# An antibody Fv against an anti-sigma factor antagonist from Rhodospirillales

Target sequence: MDFKTTNTGDATEVGMTGRLEFTDHDRLRDIVELLETPGMRRFIIEMSGLEFIDSAGLGMLLILQEEAETRNIKMIVRCPPGDVRRSIDLARLGEILTLEA

Starting Fv: VH: QVQLQQPGAELVKPGASVKVSCKASGYSIERGQLYWVKQRPGQGLEWIGRIKARIGMINYNQKFKGKATLTVDKSSSTAYMQLSSLTSEDSAVYYCAILYSRKGKIEEYWGQGTSVTVSS VL: DIVMTQSQKFMSTSVGDRVSVTCKASQNINDHVAWYQQKPGQSPKALIYSASDRFSGVPDRFTGSGSGTDFTLTISNVQSEDLAEYFCQQRYDLPRTFGAGTKLELK

Modelled complex:
């Protein structure tokens, strides 16, 4: 998985591409470091470019949600219809995450 | 229920090292963050550093870089802080604390503290 | 480092009173403040996070307020068990830093 960061005011958007899998733990650490940025209030995970997510990848979204909550940051996951969105829906992560299309 | 167990006291000689343990029960040691705080009598609280064991992230207060080393043994659910090259300035009570989010609500728990005494 | 200033070292009160402990940050830290209670011989107990949110089990008589640089912990209807030292902490940036504490004593 690769990602690009866009900063706008007090918000940060992370655009993900490729595959989010167990081997992405170093990438996860890099994304968690972004949440340590002082003054951030919103954190947006843009998944429109993501082709695949496995159970470890779903767990990484939950880790990010937990990290954002401890910093009082609102995390928003943007995920259009498709295979990745179905994986998120089957795991019922919409009960925990803030999902947008 | 979450508990953090620390040894009550450690008596050590100047120049030595000590490894203070913090054993978690009722909580996954890998969740959220575990951090350490120093308290000297009458001098308030100093944040030493933290470890996020699940993602392998460690942050130190610059004042304690080279003095403190933080580790976690996941198999025993125990965090450690090693203090090196001890001097009388290191005599203090040391606390471990955990902080994590559960269902959008922040949880925080503290150990009872370890009194480290450095004497000749 | 962000300096957290608690200007009063001691405050006197009586059971049933309302008391306010103040804390000032050296820069804007939004609402990233926690408050702690510490009794002699005990570890700190977390009371408030995010300036105004109570931790589980903290009585309603403890309220936090403020944003930016000026923060207040208010204890209404003070009980004898509330006589302790109170610390603020900023969680805005690393390293985390604490105020020097305010001791609440009986008149």
């Amino acid at each position: 998985m690769d990602f690009k960061t866009t900063n706008t005011g007090d918000a940060t958007e992370v655009g993900m591409t490729g595959r989010l899998e167990f081997t992405d733990h170093d990438r996860l650490r890099d994304i968690v470091e972004l949440l340590e940025t002082p003054g951030m209030r919103r954190f947006i995970i843009e998944m429109s470019g993501l082709e695949f997510i496995d159970s470890a990848g779903l767990g990484m979204l939950l880790i990010l949600q937990e990290e954002a909550e401890t910093r009082n940051i609102k995390m928003i996951v943007r995920c259009p219809p498709g295979d990745v969105r179905r994986s998120i829906d089957l795991a019922r992560l919409g009960e925990i995450l803030t999902l947008e299309a | 229920q979450v508990q953090l167990q620390q040894p009550g006291a450690e008596l050590v000689k100047p120049g030595a090292s000590v490894k203070v343990s913090c054993k978690a029960s009722g909580y996954s040691i890998e969740r959220g963050q575990l951090y350490w705080v120093k308290q000297r009598p009458g001098q308030g609280l100093e944040w030493i550093g933290r470890i996020k064991a699940r993602i392998g992230m460690i942050n130190y207060n610059q004042k304690f870089k080279g003095k403190a080393t933080l580790t976690v043994d996941k198999s025993s659910s125990t965090a450690y802080m090693q203090l090196s090259s001890l001097t009388s300035e290191d005599s203090a009570v040391y606390y471990c604390a955990i902080l994590y989010s559960r269902k959008g609500k922040i949880e925080e728990y503290w150990g009872q503290g370890t009194s480290v005494t450095v004497s000749s | 480092d962000i300096v957290m200033t608690q200007s009063q070292k001691f405050m006197s009160t009586s059971v049933g009173d309302r008391v306010s402990v103040t804390c000032k940050a050296s820069q804007n830290i939004n609402d990233h403040v926690a408050w702690y209670q510490q009794k002699p011989g005990q570890s700190p107990k977390a009371l408030i996070y995010s300036a105004s949110d109570r931790f589980s089990g903290v009585p309603d008589r403890f309220t936090g307020s403020g944003s930016g640089t000026d923060f207040t912990l208010t204890i209404s209807n003070v009980q004898s068990e509330d006589l302790a030292e109170y610390f603020c902490q900023q969680r805005y940036d690393l390293p985390r830093t604490f105020g020097a504490g305010t001791k609440l004593e009986l008149k």

The site on the antagonist combines a largely acidic helical surface (L28, R29, V32, E33, E36, I63, E66, E67, E69, T70 and R71) with loop residues P38, G39, R41 and N72. VH covers most of the helical part, while VL reaches the loops. Binder residues carry a VH or VL label, and numbering is sequential along each chain rather than by an antibody convention.

All structures and effects on binding here are a prediction model's reasonable guesses, not measurements. Each variant is built on and compared with the reference, the best design up to that point.

## VH I55V

VH I55, in CDR-H2, rests against target L28 and V32 and makes a backbone hydrogen bond to R29. By the model's reckoning, the I55V variant is a stronger binder than the starting design, and it becomes the reference.

Valine keeps both hydrophobic contacts and packs against R29 in place of the hydrogen bond. Being one carbon smaller, it may settle more comfortably against the helix.

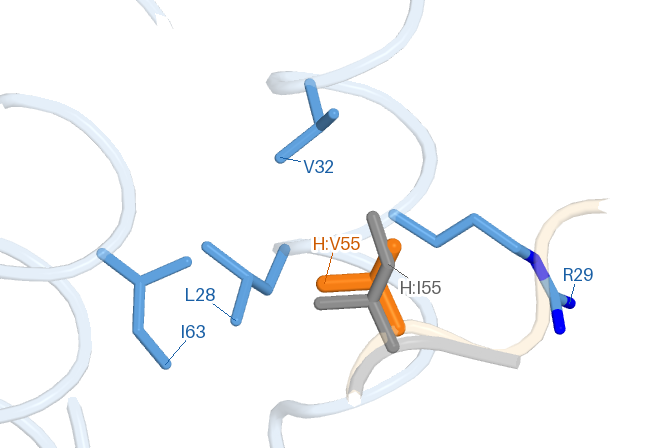
VH I55V beside target L28, R29, V32 and I63, with the old side chain gray, the new one orange and target residues blue. These views use one predicted model apiece and draw its polar contacts as dashes; some don't hold up in repeat predictions, and the text doesn't count them.

## VL Y92L

VL Y92, in CDR-L3, lies over target P38 and G39 and hydrogen-bonds to the G39 backbone, while its own backbone bonds to R71. Introduced into the binder, Y92L lowers the predicted affinity, and the reference stands.

Leucine retains P38 and R71 but loses both interactions with G39. Glycine leaves the loop backbone exposed, which probably suits a flat ring tipped with a hydroxyl.

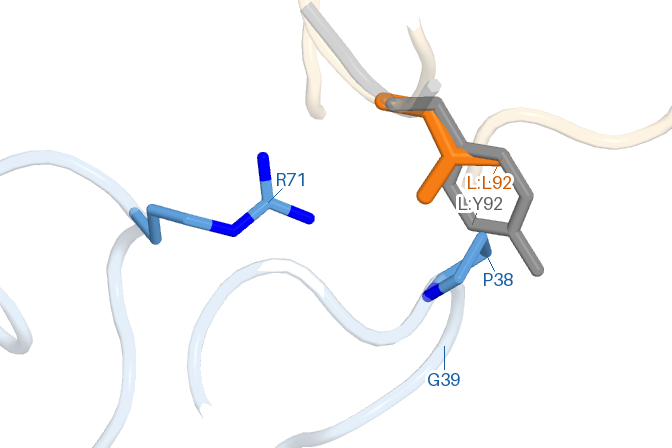
VL Y92L with target P38, G39 and R71.

## VL D31N and VL Y92D

VL D31, in CDR-L1, hydrogen-bonds to target N72, and VL Y92 again starts on the P38–G39 loop. With both replaced, the binder is expected to bind more weakly than the reference, so the pair is dropped.

Asparagine preserves the N72 bond, whereas aspartate at VL 92 gives up G39 just as leucine does. That shared loss points to the tyrosine, although removing the charge at VL 31 may contribute.

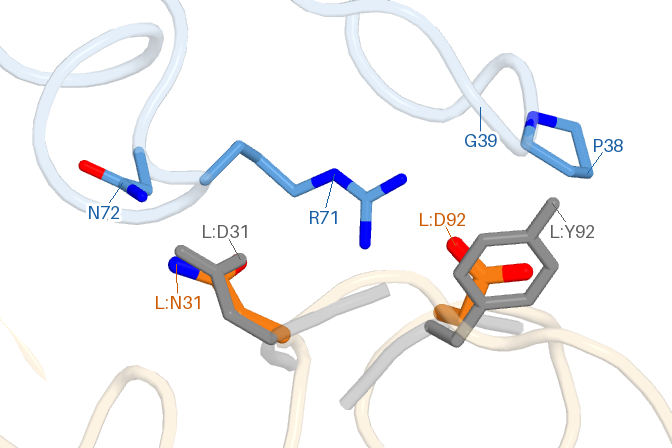
VL Y92D and D31N with target P38, G39, R71 and N72.

## VH R31Y and VH I106V

VH R31 forms a salt bridge with target E66, and VH I106, in CDR-H3, leans on T70. Together, R31Y and I106V render the binder less potent at binding in the model, and neither is kept.

Tyrosine finds no stable partner, and valine only grazes E69 and T70. VH R54 also loses its bridge to E66. Either the lost charge pairing or the thinner packing could explain the decline.

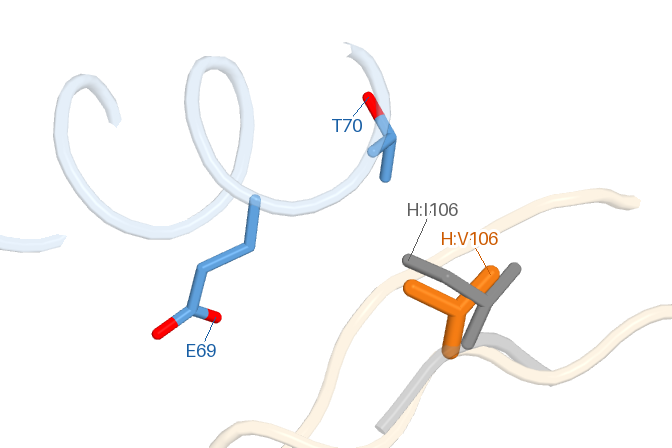
VH I106V with target E69 and T70.

## VH K52R

Consider K52R at a CDR-H2 position where lysine bridges target E36 and E67 and packs against the latter. This change greatly worsens predicted binding and is set aside.

Arginine keeps both salt bridges but not the packing. VH Q33 gains a hydrogen bond to T70, yet VH V55 leaves V32, VH S101 leaves E66, and VL R91 loses a backbone bond to R71. The bulky guanidinium group seems to unsettle its surroundings despite carrying the same charge.

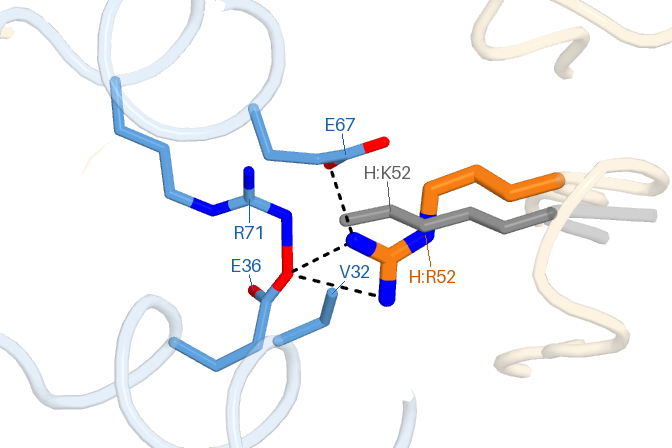
VH K52R with target V32, E36, E67 and R71.

## VH R31F and VL D93Y

These changes replace the VH R31 bridge to target E66 and the VL D93 contact with P38. The model rates this variant a far weaker binder than the reference, which stays in place.

Phenylalanine scarcely reaches E66, while tyrosine still sits against P38. VH I106 picks up E69, but the VH R54 bridge to E66, the VH V55 contact with V32 and the VL Y92 bond to R71 all disappear. Both large aromatics tried at VH 31 thus coincide with losing the VH R54 bridge, though neither is tested alone.

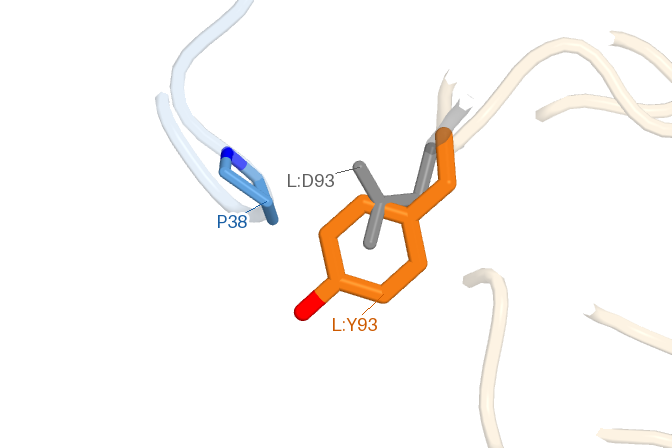
VL D93Y with target P38.

## VH R31H and VL R96Q

VH R31 pairs with target E66, while VL R96 pairs with E36 but lies near the similarly charged R71. Introducing R31H and R96Q leaves the computed affinity about the same, and the reference is unchanged.

Neither new residue holds a lasting contact, so these two salt bridges appear dispensable here. Relief of the repulsion from R71 may offset their loss. Histidine also spares the VH R54 bridge, which may help distinguish it from the larger rings.

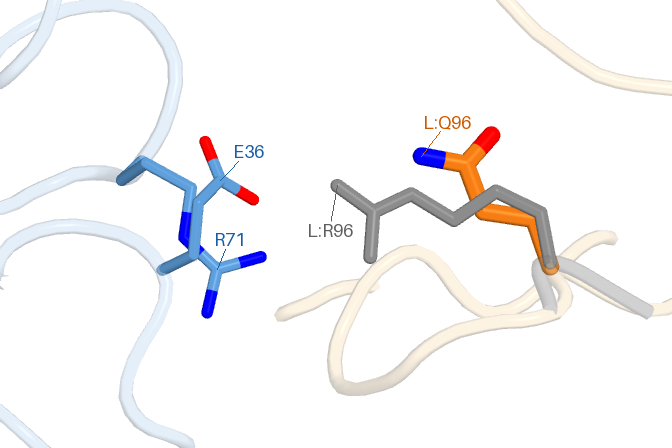
VL R96Q with target E36 and R71.

## VH R50H and VH V55E

VH R50 bridges target E36, and VH V55 nestles against L28, R29 and V32. The binder carrying R50H and V55E is predicted to bind far more weakly than the reference and is discarded.

The model cannot place it reliably, so its contacts are unknown. A carboxylate on a hydrophobic patch within an acidic surface is a plausible cause, but the histidine could share the blame.

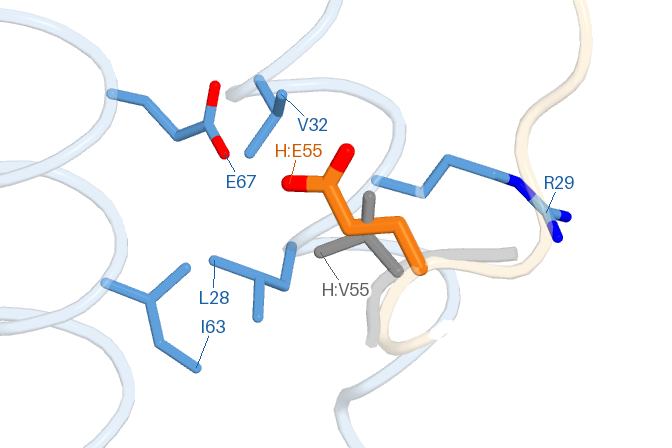
VH V55E laid onto the reference pose, with target L28, R29, V32, I63 and E67.

## VH M57Y and VH Y100N

VH M57 lies against target E33, and VH Y100 only brushes T70. M57Y with Y100N makes the modelled binding much less potent, and both are left behind.

Again no trustworthy pose emerges. A rigid ring may not fit where flexible methionine does, or VH Y100 may support the shape of CDR-H3. The contacts cannot decide between these ideas.

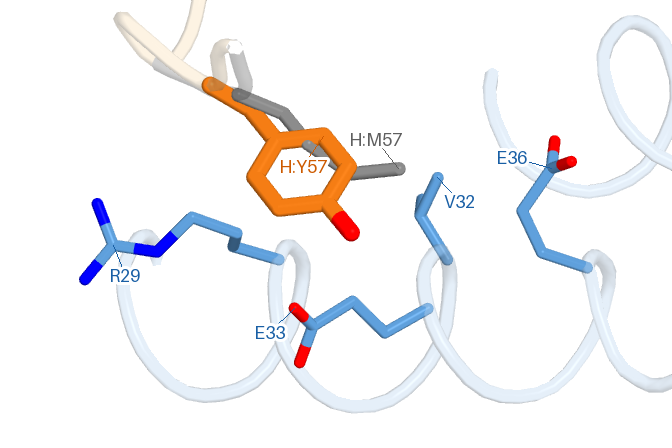
VH M57Y laid onto the reference pose, with target R29, V32, E33 and E36.

## VH K52L and VL N30Q

Consider replacing VH K52, which bridges target E36 and E67, along with VL N30, which hardly reaches G39 and R41. K52L with N30Q tends to improve predicted binding, and this variant becomes the reference.

Leucine gives up both bridges but keeps the packing on E67. The longer glutamine touches G39 and hydrogen-bonds to its backbone, and VH Q33 gains bonds to E67 and T70. Around R71, the backbone bonds from VL R91 and Y92 vanish, and VH R50 replaces VL R96 as the nearby positive charge. Read alongside K52R, this suggests that fit matters more than charge at VH 52, though the glutamine may account for the gain.

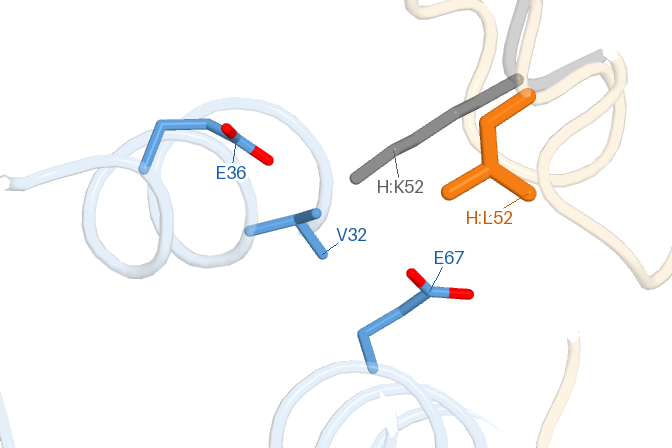
VH K52L with target V32, E36 and E67.

## VL D31E and VL D93A

In the current reference, VL D31 bridges target R41 as well as bonding to N72, and VL D93 touches P38. By the model's reckoning, the variant with D31E and D93A is about as good a binder as the reference, and it is not adopted.

Glutamate maintains both interactions. Alanine lets go of P38, and VL Q30 loses its bond to G39, so neither contact looks essential.

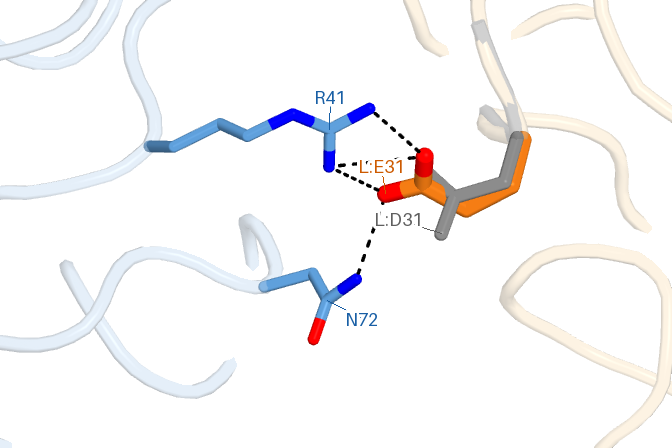
VL D31E with target R41 and N72.

## VH I106T and VL D31Q

VH I106 packs against target E69 and T70, while VL D31 engages R41 and N72. Introduced together, I106T and D31Q roughly conserve the predicted affinity, and the reference remains.

Both new side chains make only glancing contact. VH Q33 loses its T70 bond, VH L52 leaves E67 and VH S101 leaves E66. However, VH L99 now packs against T70 and VH S101 hydrogen-bonds to its side chain and backbone, which may compensate.

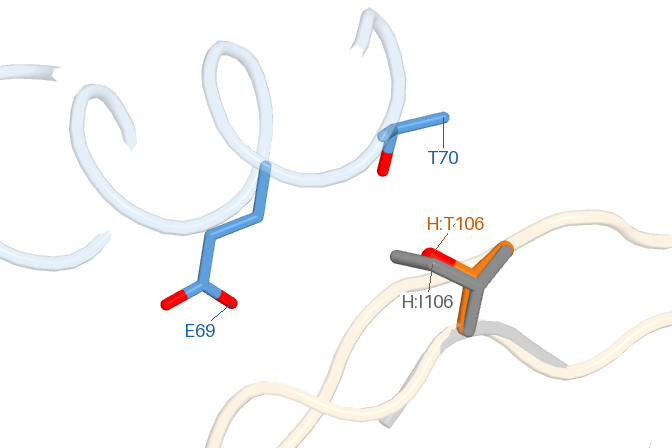
VH I106T with target E69 and T70.

## VH R54M and VH G56R

VH R54 lies along target I63 and bridges both E66 and E67, while VH G56 barely meets R29. With R54M and G56R, the binder is computed to bind far more weakly than the reference, and the pair is rejected.

Methionine keeps I63 but cannot form the bridges, and the new arginine makes little contact. VH M57 gains R29 as VH V55 loses V32. The missing bridges are a likely cost, but replacing glycine could also strain the CDR-H2 turn.

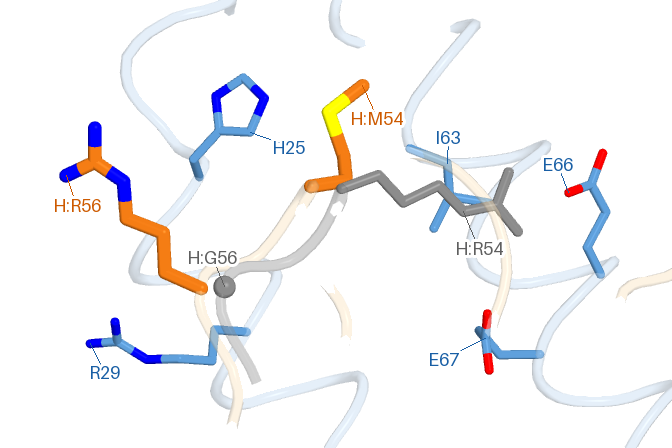
VH R54M and G56R with target H25, R29, I63, E66 and E67.

## VH R50Y and VL D31E

VH R50 bridges target E36 but sits close to the positive R71, and VL D31 holds R41 and N72. R50Y with D31E renders the binder more potent in the prediction, making this the new reference.

Tyrosine packs against E36 and hydrogen-bonds to both E36 and R71, turning a likely repulsion into a favorable contact. Glutamate keeps the aspartate's partners. VL Q30 adds packing on R41, VL L94 reaches E36, and VL Y92 bonds to the G39 backbone again. Since D31E brings no gain alongside D93A, tyrosine is the likelier source of the improvement, though it is not isolated.

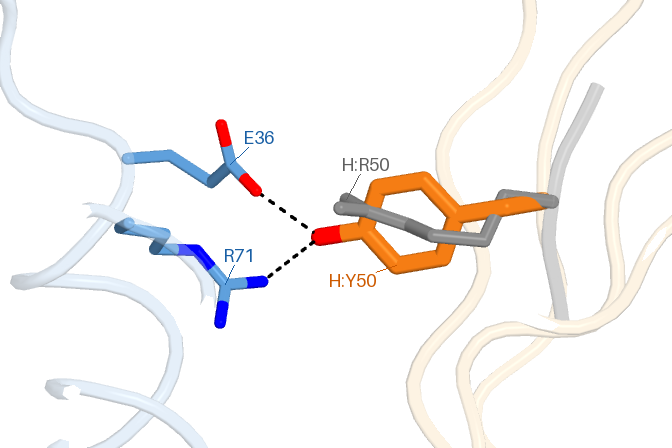
VH R50Y with target E36 and R71.

## VH Y100F and VL S50K

Consider two residues at the fringe: VH Y100 skims target T70, and VL S50 skims N72. Y100F with S50K tends to leave predicted binding alone, so neither is carried forward.

Phenylalanine stays marginal, suggesting that the hydroxyl matters little. Lysine packs against N72 and VH S101 against E69, with no evident benefit.

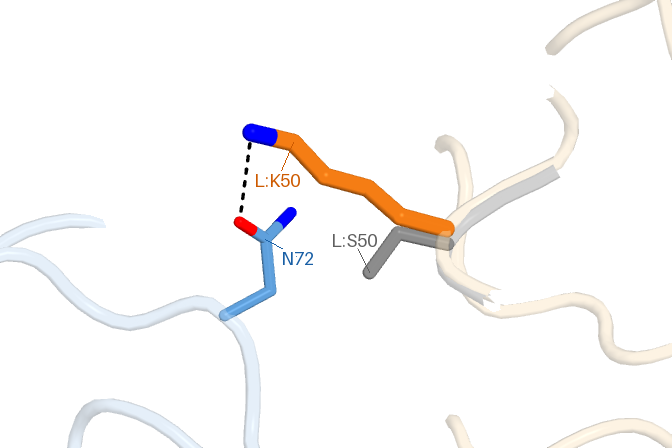
VL S50K with target N72.

## The resulting design

The best design carries VH R50Y, K52L and I55V with VL N30Q and D31E. It is predicted to bind far better than the starting Fv, and its interface is modelled with confidence.

Final sequence: VH: QVQLQQPGAELVKPGASVKVSCKASGYSIERGQLYWVKQRPGQGLEWIGYILARVGMINYNQKFKGKATLTVDKSSSTAYMQLSSLTSEDSAVYYCAILYSRKGKIEEYWGQGTSVTVSS VL: DIVMTQSQKFMSTSVGDRVSVTCKASQNIQEHVAWYQQKPGQSPKALIYSASDRFSGVPDRFTGSGSGTDFTLTISNVQSEDLAEYFCQQRYDLPRTFGAGTKLELK

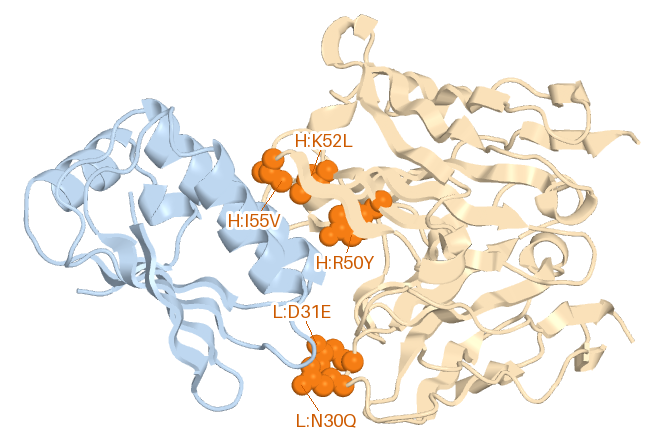
The final complex, with the target pale blue, the binder pale orange and side chains that differ from the start as orange spheres.

## What this target wants

The predictions favor a close-fitting CDR-H2: a small hydrophobic residue at VH 55 against target L28 and V32, leucine at VH 52 against E67, and tyrosine at VH 50 linking E36 and R71. They favor retaining arginine at VH 54 for I63, E66 and E67, along with VH G56, VH M57 and a ring at VH 100, although that evidence comes from paired changes.

On the target's loops, they favor tyrosine at VL 92 and glutamine at VL 30 for G39, with an acid at VL 31 suiting R41 and N72 without appearing essential. VL 50, VL 96 and VH 106 show some tolerance, and VL 93 accepts alanine.

The model argues against arginine at VH 52 and leucine or aspartate at VL 92, and less directly against an acid at VH 55 or large aromatics at VH 31. Acidic as this site is, packing and well-placed hydrogen bonds appear to serve it better than simply maximizing salt bridges.